The target is an FHA domain-containing protein from Meiothermus, and the sequence shown may cover only part of the protein.

Target sequence: MIVCKVCGTENPDGTQYCESCGVELTPEPVVIETPAPEPVVTEASAPQSTETQAAPEIPAEPAQPEALPSAPEAPTAPPPAPLFRPAKLVFKRFGALTNESIPLQGPRLVVGRFDASTGPVEIDLTGVPGAENISRRHAELFFEGVWKVRDLGSTNGVFIKRAGQEAYSPRLVEPAELKNGDEIAFGNVIVVFQEG

Starting binder, an 81-residue helical minibinder: GSSEERRREMQALKNRLEQLKHNAHVARDMMERLREKLRSGDISRGERREAIRKYRRARRKYIRTEREIARVKARMRRVAQ

Predicted starting complex, target first:
Amino acid sequence: MIVCKVCGTENPDGTQYCESCGVELTPEPVVIETPAPEPVVTEASAPQSTETQAAPEIPAEPAQPEALPSAPEAPTAPPPAPLFRPAKLVFKRFGALTNESIPLQGPRLVVGRFDASTGPVEIDLTGVPGAENISRRHAELFFEGVWKVRDLGSTNGVFIKRAGQEAYSPRLVEPAELKNGDEIAFGNVIVVFQEG
Amino acid sequence: GSSEERRREMQALKNRLEQLKHNAHVARDMMERLREKLRSGDISRGERREAIRKYRRARRKYIRTEREIARVKARMRRVAQ
């Protein structure tokens, strides 16, 4: 335990800022051999990746119920289901679930941010808080018997927190299966995978 | 009631803290990867310069995130009183 000299609060070993007063407890961060001192070029730590802003628009689903005009009692065929189970991503903001969600419309969906040079992605996170940390083609959600996620070589990584656990995994290095209630982080942007 | 308001505020602070801890985790992961890249020696001068720039950016994010974590924790202490 480290006791803060300013307020007297006990802090866990390795804590860099006092939990109570916020004063720095360890002056040096992770060691780097030669960080040349530079002028502070602070642009909110964004890599300036929001050049063109195109809000992801979910194309209206095709008019799936129109296929059944004559059979009032007949079961409504679901839209001609591609080979995947229904699922959606529900955004978290400030750590709390929101009402915003993106349905997974297709068996293979690229997650990223819009870039005119690479074209649109199926799940466009442009404009979402934290999106400045999202690669243009960050991750892919795909269905192979179950929903899975893979990192497409993203800068900030893909991380998973399993439902019922308190900690995120290390950076994803190979595809991982998704289960209902798992949290997926694309860099700092967190969504909850819901399968329904 | 004011007791319920305090409970809601505490829950919001806990949610925010969880997000910030993850953001710090992402920044620390990036710093570690860039340190390893710099140690490997299998990179050009331009790649080394770029890695140093990215490392410093990640370090600034880490420091700012840790400061915000401290502010949230301090707020949680006050709410718990």

The site combines target strand residues, including F159, K161, A185 and I190, with loops that carry F94, N133, T155, N156, Y168, R171, G187 and N188. The starting binder lays its first helix across this surface.

All structures and outcomes here are computed, and none is measured by experiment. Each variant is made from, and compared with, the baseline: the best design so far. Substitutions always refer to the binder.

## Variant 1: H22->L

The short version for H22->L: likely worse binding. In the middle of the first helix, H22 rests against the target's F159, Y168, A185 and I190 and hydrogen-bonds to the backbone of G187. Leucine is hydrophobic but has no flat ring and no polar side-chain atoms, which may explain why no reliable bound structure emerges.

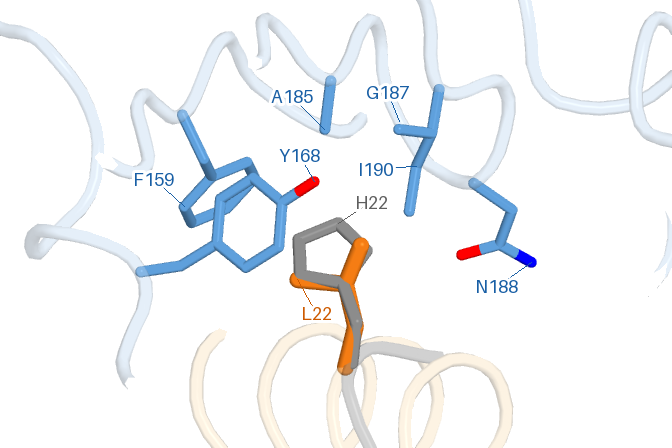
H22->L near target F159, Y168, A185 and I190, with the old side chain gray, the new one orange and target residues blue. Here and below, any dashes link polar atoms that lie close in one sampled model; the discussion ignores those that don't recur across predictions.

## Variant 2: M30->T and E68->K

Scored against the baseline, M30->T with E68->K is predicted to bind far better. The binder adopts a different pose. Where M30 lay against the target's T155 and N156, T30 hydrogen-bonds to N156, suggesting that a small hydroxyl side chain suits this polar loop. Position 68, in the second helix, has no lasting target contact before or after, but the two effects cannot be separated. Both substitutions enter the baseline.

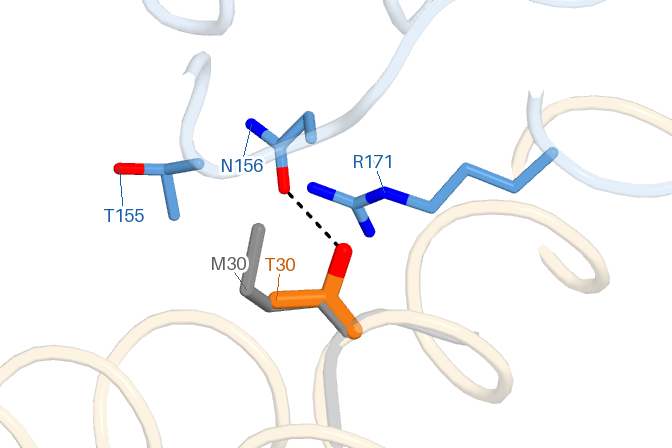
M30->T beside target T155, N156 and R171.

## Variant 3: H22->L and E66->M

Together, H22->L and E66->M severely compromise predicted affinity. In a changed pose, L22 still meets the target's Y168, A185 and I190 and adds N188, but loses F159 and the G187 hydrogen bond. M66 only grazes the target's C21 and V23, which E66 did not engage. The losses at position 22 are the more plausible cause.

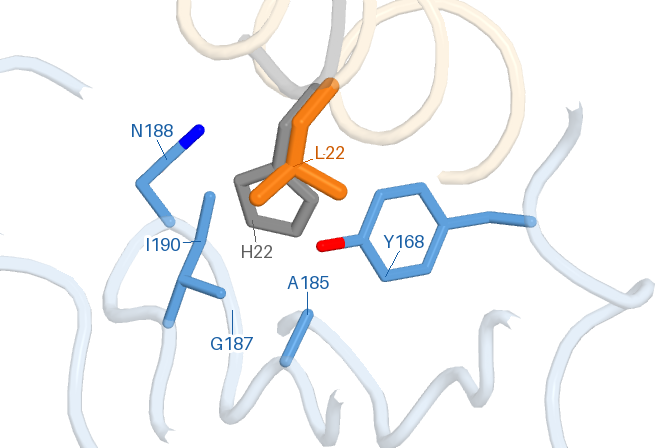
H22->L among target Y168, A185, G187, N188 and I190.

## Variant 4: K61->E

With K61->E in place, predicted binding is stronger than the baseline's. K61, in the second helix, touches and hydrogen-bonds to the target's N133, whereas E61 merely brushes N133 and N188 in a shifted pose. These contacts do not explain the gain, though the charge reversal might favor the new placement. E61 is carried forward.

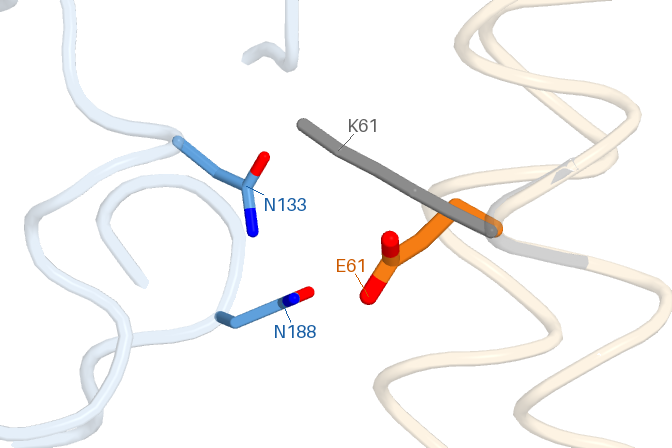
K61->E near target N133 and N188.

## Variant 5: N23->Y and R78->Y

In the model, N23->Y and R78->Y make the binder much less sticky toward the target. N23 sits against the target's N188, while R78 has no settled contact. The variant has no dependable pose. A bulky ring may crowd the N188 loop, although neither tyrosine is tested alone.

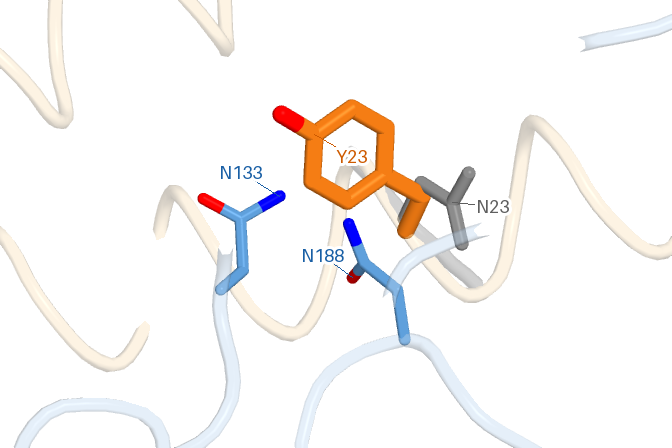
N23->Y near target N133 and N188.

## Variant 6: H22->L

The short version for H22->L on the current baseline: likely far worse binding. L22 again keeps the target's Y168, A185 and I190 and gains N188, while giving up F159 and the G187 hydrogen bond. The pose shifts, and a new hydrogen bond from the binder's H25 to the target's S169 backbone does not compensate. With only one residue changed, we can infer that hydrophobicity alone is a poor replacement for histidine's shape and polarity.

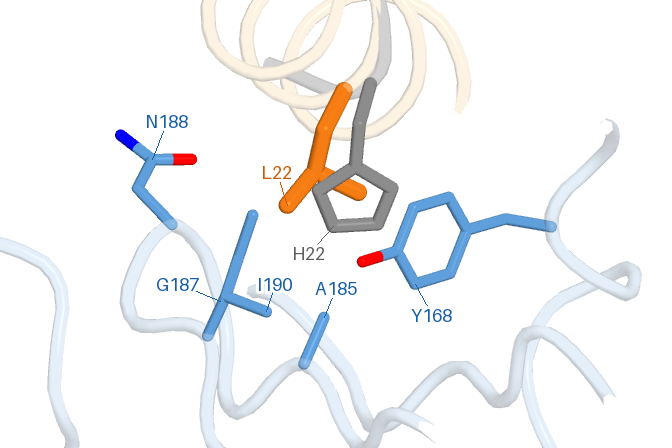
H22->L with target Y168, A185, G187, N188 and I190.

## Variant 7: K54->L

The K54->L variant is judged far worse than the baseline in predicted binding. K54 reaches from the second helix to lie against the target's T155 and hydrogen-bond to it. Leucine is shorter and has no amino group, and the binder can no longer be placed with confidence. This points to a need for a long side chain with a polar tip.

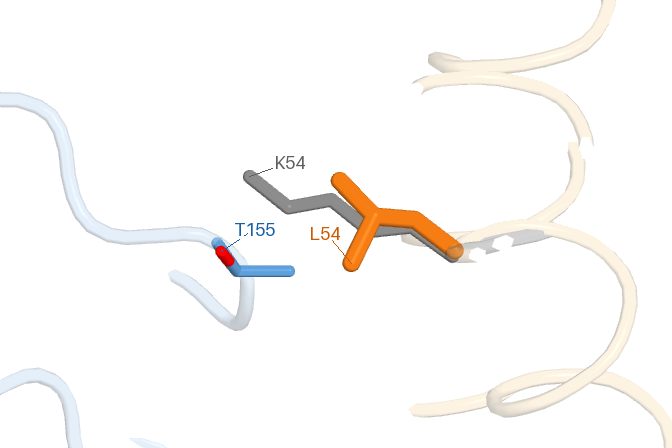
K54->L beside target T155.

## Variant 8: K54->T and K68->V

Combining K54->T and K68->V sharply lowers computed affinity, and no trustworthy pose remains. Threonine can form hydrogen bonds but may be too short to reach the target's T155 as K54 does. K68 has no regular target contact, though a contribution from valine cannot be excluded.

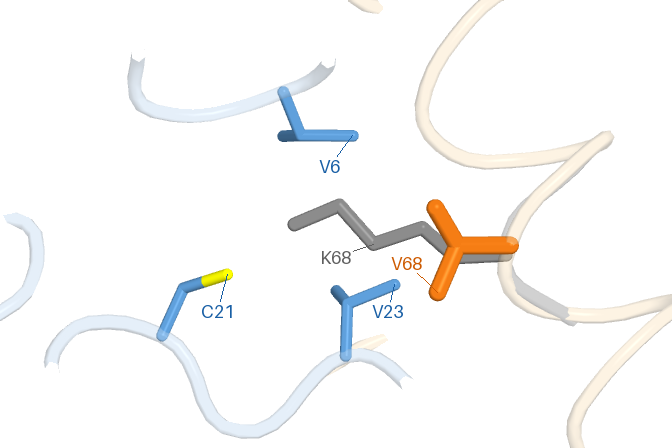
K68->V near target V6, C21 and V23.

## Variant 9: Q19->H and I52->D

With Q19->H and I52->D, binding is expected to be far weaker, and the bound arrangement is uncertain. Q19, in the first helix, hydrogen-bonds to the target's N188 backbone and leans on I190, a geometry that a stiffer histidine may not reproduce. I52 lies off the interface, but aspartate there could destabilize the second helix.

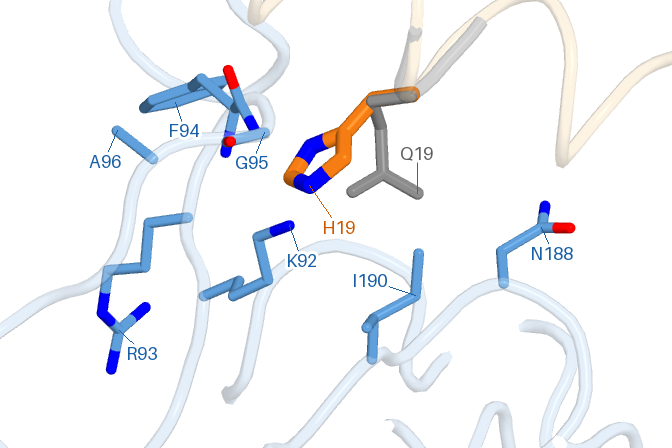
Q19->H near target F94, G95, N188 and I190.

## Variant 10: E9->P

E9->P leaves the modelled binder about as sticky as before. The pose shifts, but neither residue makes a steady target contact. Proline usually disrupts helices, so its tolerance here may reflect a location early in the first helix, ahead of the binding face. The baseline keeps E9.

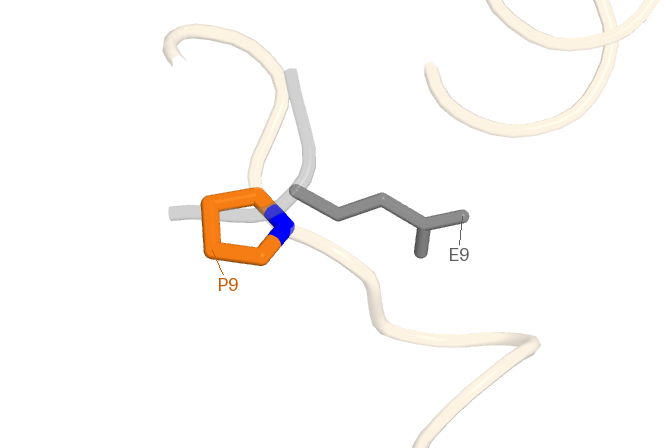
E9->P, with no target residue close enough to draw.

## Variant 11: R71->Q and R78->K

The short version for R71->Q with R78->K: likely little change in binding. Neither second-helix position engages the target, before or after. The pose shifts and the salt bridge between the binder's E18 and the target's K161 disappears, suggesting that this pair is dispensable. The baseline stays as it is.

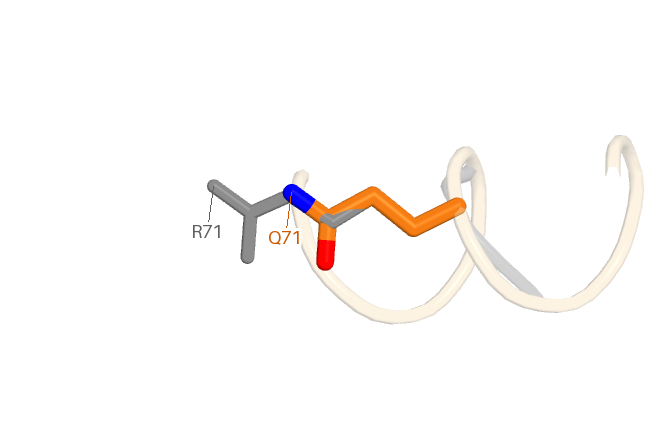
R71->Q, with no target residue near enough to show.

## Variant 12: Q19->E and A27->L

Against the baseline, Q19->E with A27->L is predicted to bind far worse, with no convincing pose. Glutamate resembles glutamine in shape but lacks its amide hydrogen-bond donor, which the target's N188 backbone may require. A27 has no persistent target contact, yet leucine's bulk could disturb the binder's own packing.

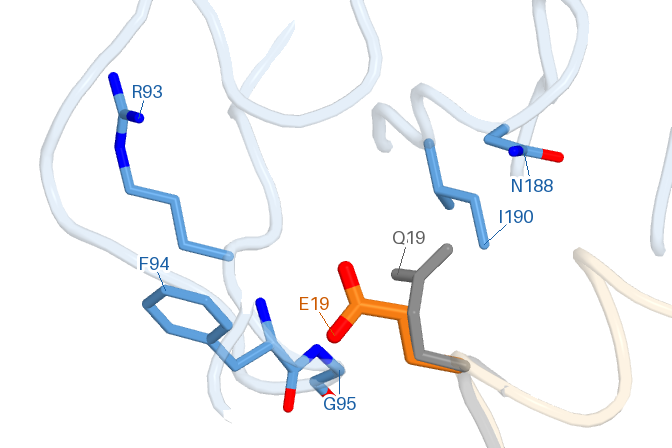
Q19->E near target R93, F94, N188 and I190.

## Variant 13: H22->V and T30->V

H22->V and T30->V together reduce predicted affinity. V22 retains only the target's Y168 and I190. By now the baseline's T30 hydrogen-bonds to both N156 and R171 of the target, while V30, similar in shape but without a hydroxyl, simply touches N156.

As the pose shifts, the binder's R16, K54 and R57 lose hydrogen bonds to the target's F94, T155 and E132, respectively. New contacts, from binder H25 to target Y168 and S169 and from binder Y55 to target V23, apparently do not make up the loss.

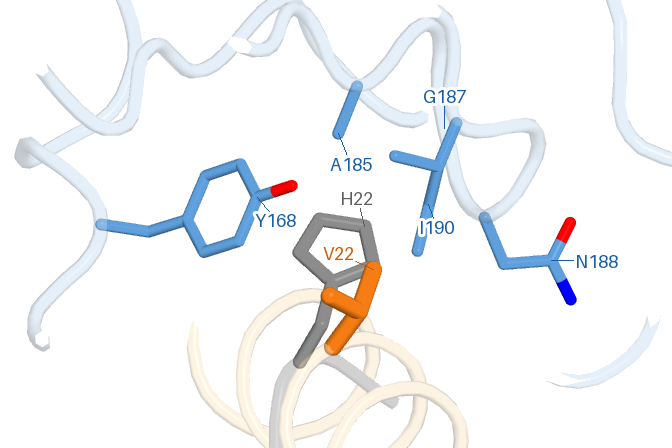
H22->V among target Y168, A185, G187, N188 and I190.

## Variant 14: D29->S and T30->N

With D29->S and T30->N, modelled binding is far weaker and the pose is different. N30 keeps the hydrogen bonds to the target's N156 and R171. S29 touches the target's F159 but replaces D29's salt bridge to R171 with a hydrogen bond. The missing charge is a plausible cause, though asparagine's different shape could also matter.

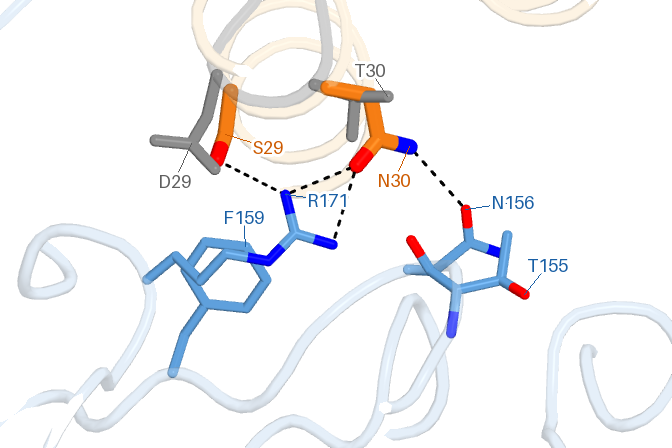
T30->N and D29->S beside target T155, N156, F159 and R171.

## Variant 15: R59->Q and E61->A

R59->Q and E61->A make the binder far less sticky in the prediction, leaving its placement unresolved. R59 has no stable target contact, and E61 only skims the target's N133 and N188. The contacts offer little explanation for so large a loss.

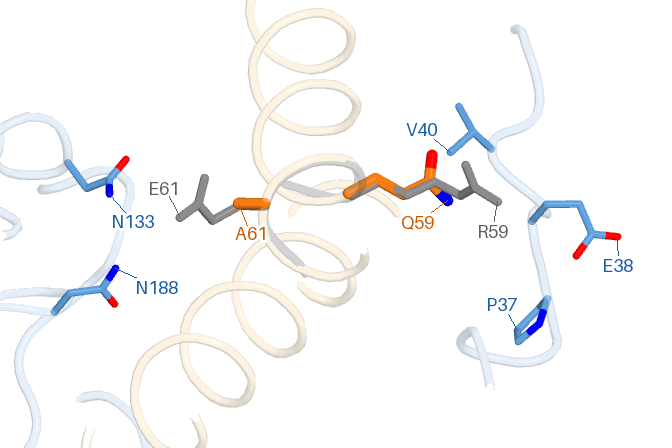
R59->Q and E61->A with target P37, E38, V40, N133 and N188.

## Variant 16: D29->N and R75->L

The short version for D29->N with R75->L: likely far worse binding. No credible pose is found. Asparagine keeps aspartate's size but cannot form its salt bridge with the target's R171, and R75 has no consistent target contact to lose. As in variant 14, the result suggests a need for negative charge at position 29 without isolating it.

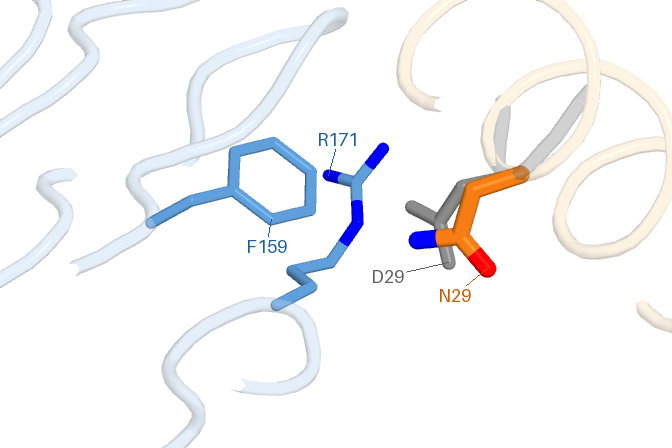
D29->N near target F159 and R171.

## Variant 17: H22->L and T30->N

The variant with H22->L and T30->N is judged far worse in computed binding and has no reliable pose. Leucine cannot make H22's hydrogen bond to the target's G187, and asparagine alters the side chain facing N156 and R171. H22->L alone already gives a large loss, so this says little about N30.

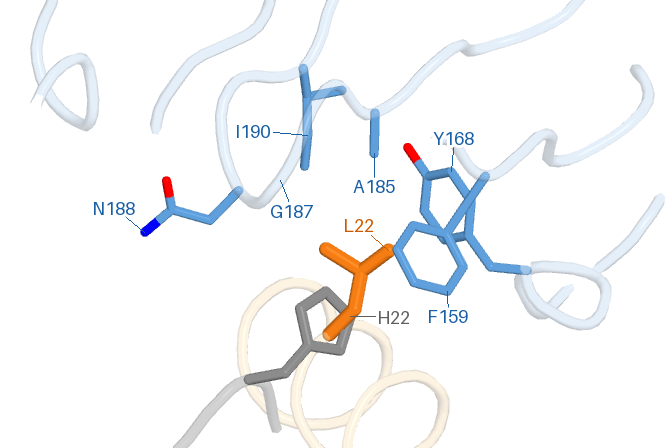
H22->L near target F159, Y168, A185, G187 and I190.

## Variant 18: R33->L and R48->W

R33->L and R48->W greatly compromise expected affinity, and the pose becomes uncertain. R33 hydrogen-bonds to the target's T155 backbone and lies against R171 despite their like charges. Leucine removes the repulsion but also the hydrogen bond, perhaps a poor trade. R48 does not hold on to the target, but tryptophan's effect there is unknown.

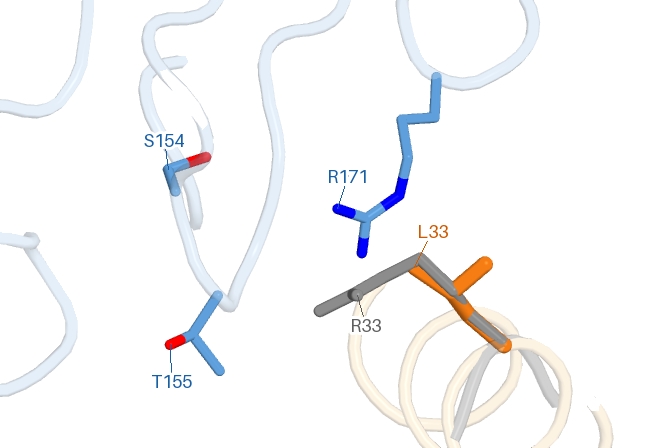
R33->L beside target S154, T155 and R171.

## What the target wants

The best design overall is variant 4, carrying M30->T, K61->E and E68->K. It is predicted to bind far better than the starting binder, with a confidently modelled interface.

Final binder: GSSEERRREMQALKNRLEQLKHNAHVARDTMERLREKLRSGDISRGERREAIRKYRRARREYIRTERKIARVKARMRRVAQ

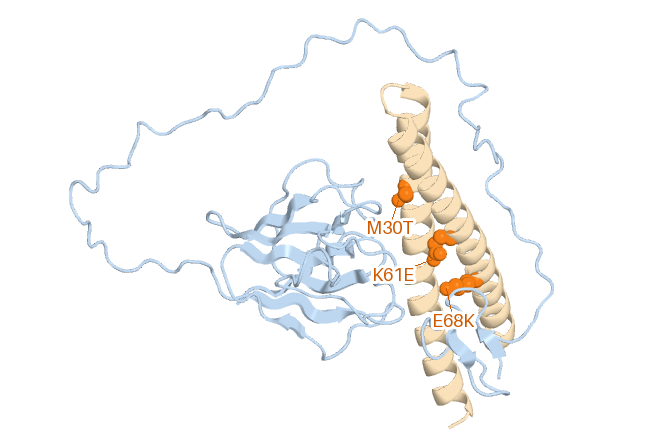
The whole final complex, with the target pale blue, the binder pale orange and side chains that differ from the start as orange spheres.

The predictions favor a first helix centered on H22, whose ring fits among the target's F159, Y168, A185 and I190 while hydrogen-bonding to G187. Nearby, the binder's V26 covers the target's N156, F159 and G187, and its N15 and R16 meet the loop at F94 and G95.

Around this center, the predictions favor polar side chains of suitable length. The binder's K54 reaches the target's T155, and its R57 bonds to the E132 backbone. Evidence from paired substitutions supports an amide at position 19 and a compact residue at 23 for the target's N188, an acid at 29 for R171, a small hydroxyl at 30 for N156 and R171, and a long donor at 33 for T155. Glutamate is preferred to lysine at 61, for reasons the contacts leave open.

The clearest predicted penalties come from leucine at positions 22 and 54. More tentatively, avoid neutralizing D29, enlarging N23, or replacing Q19 or R33. Positions 9, 71 and 78 tolerate E9->P and the pair R71->Q and R78->K, with no predicted gain.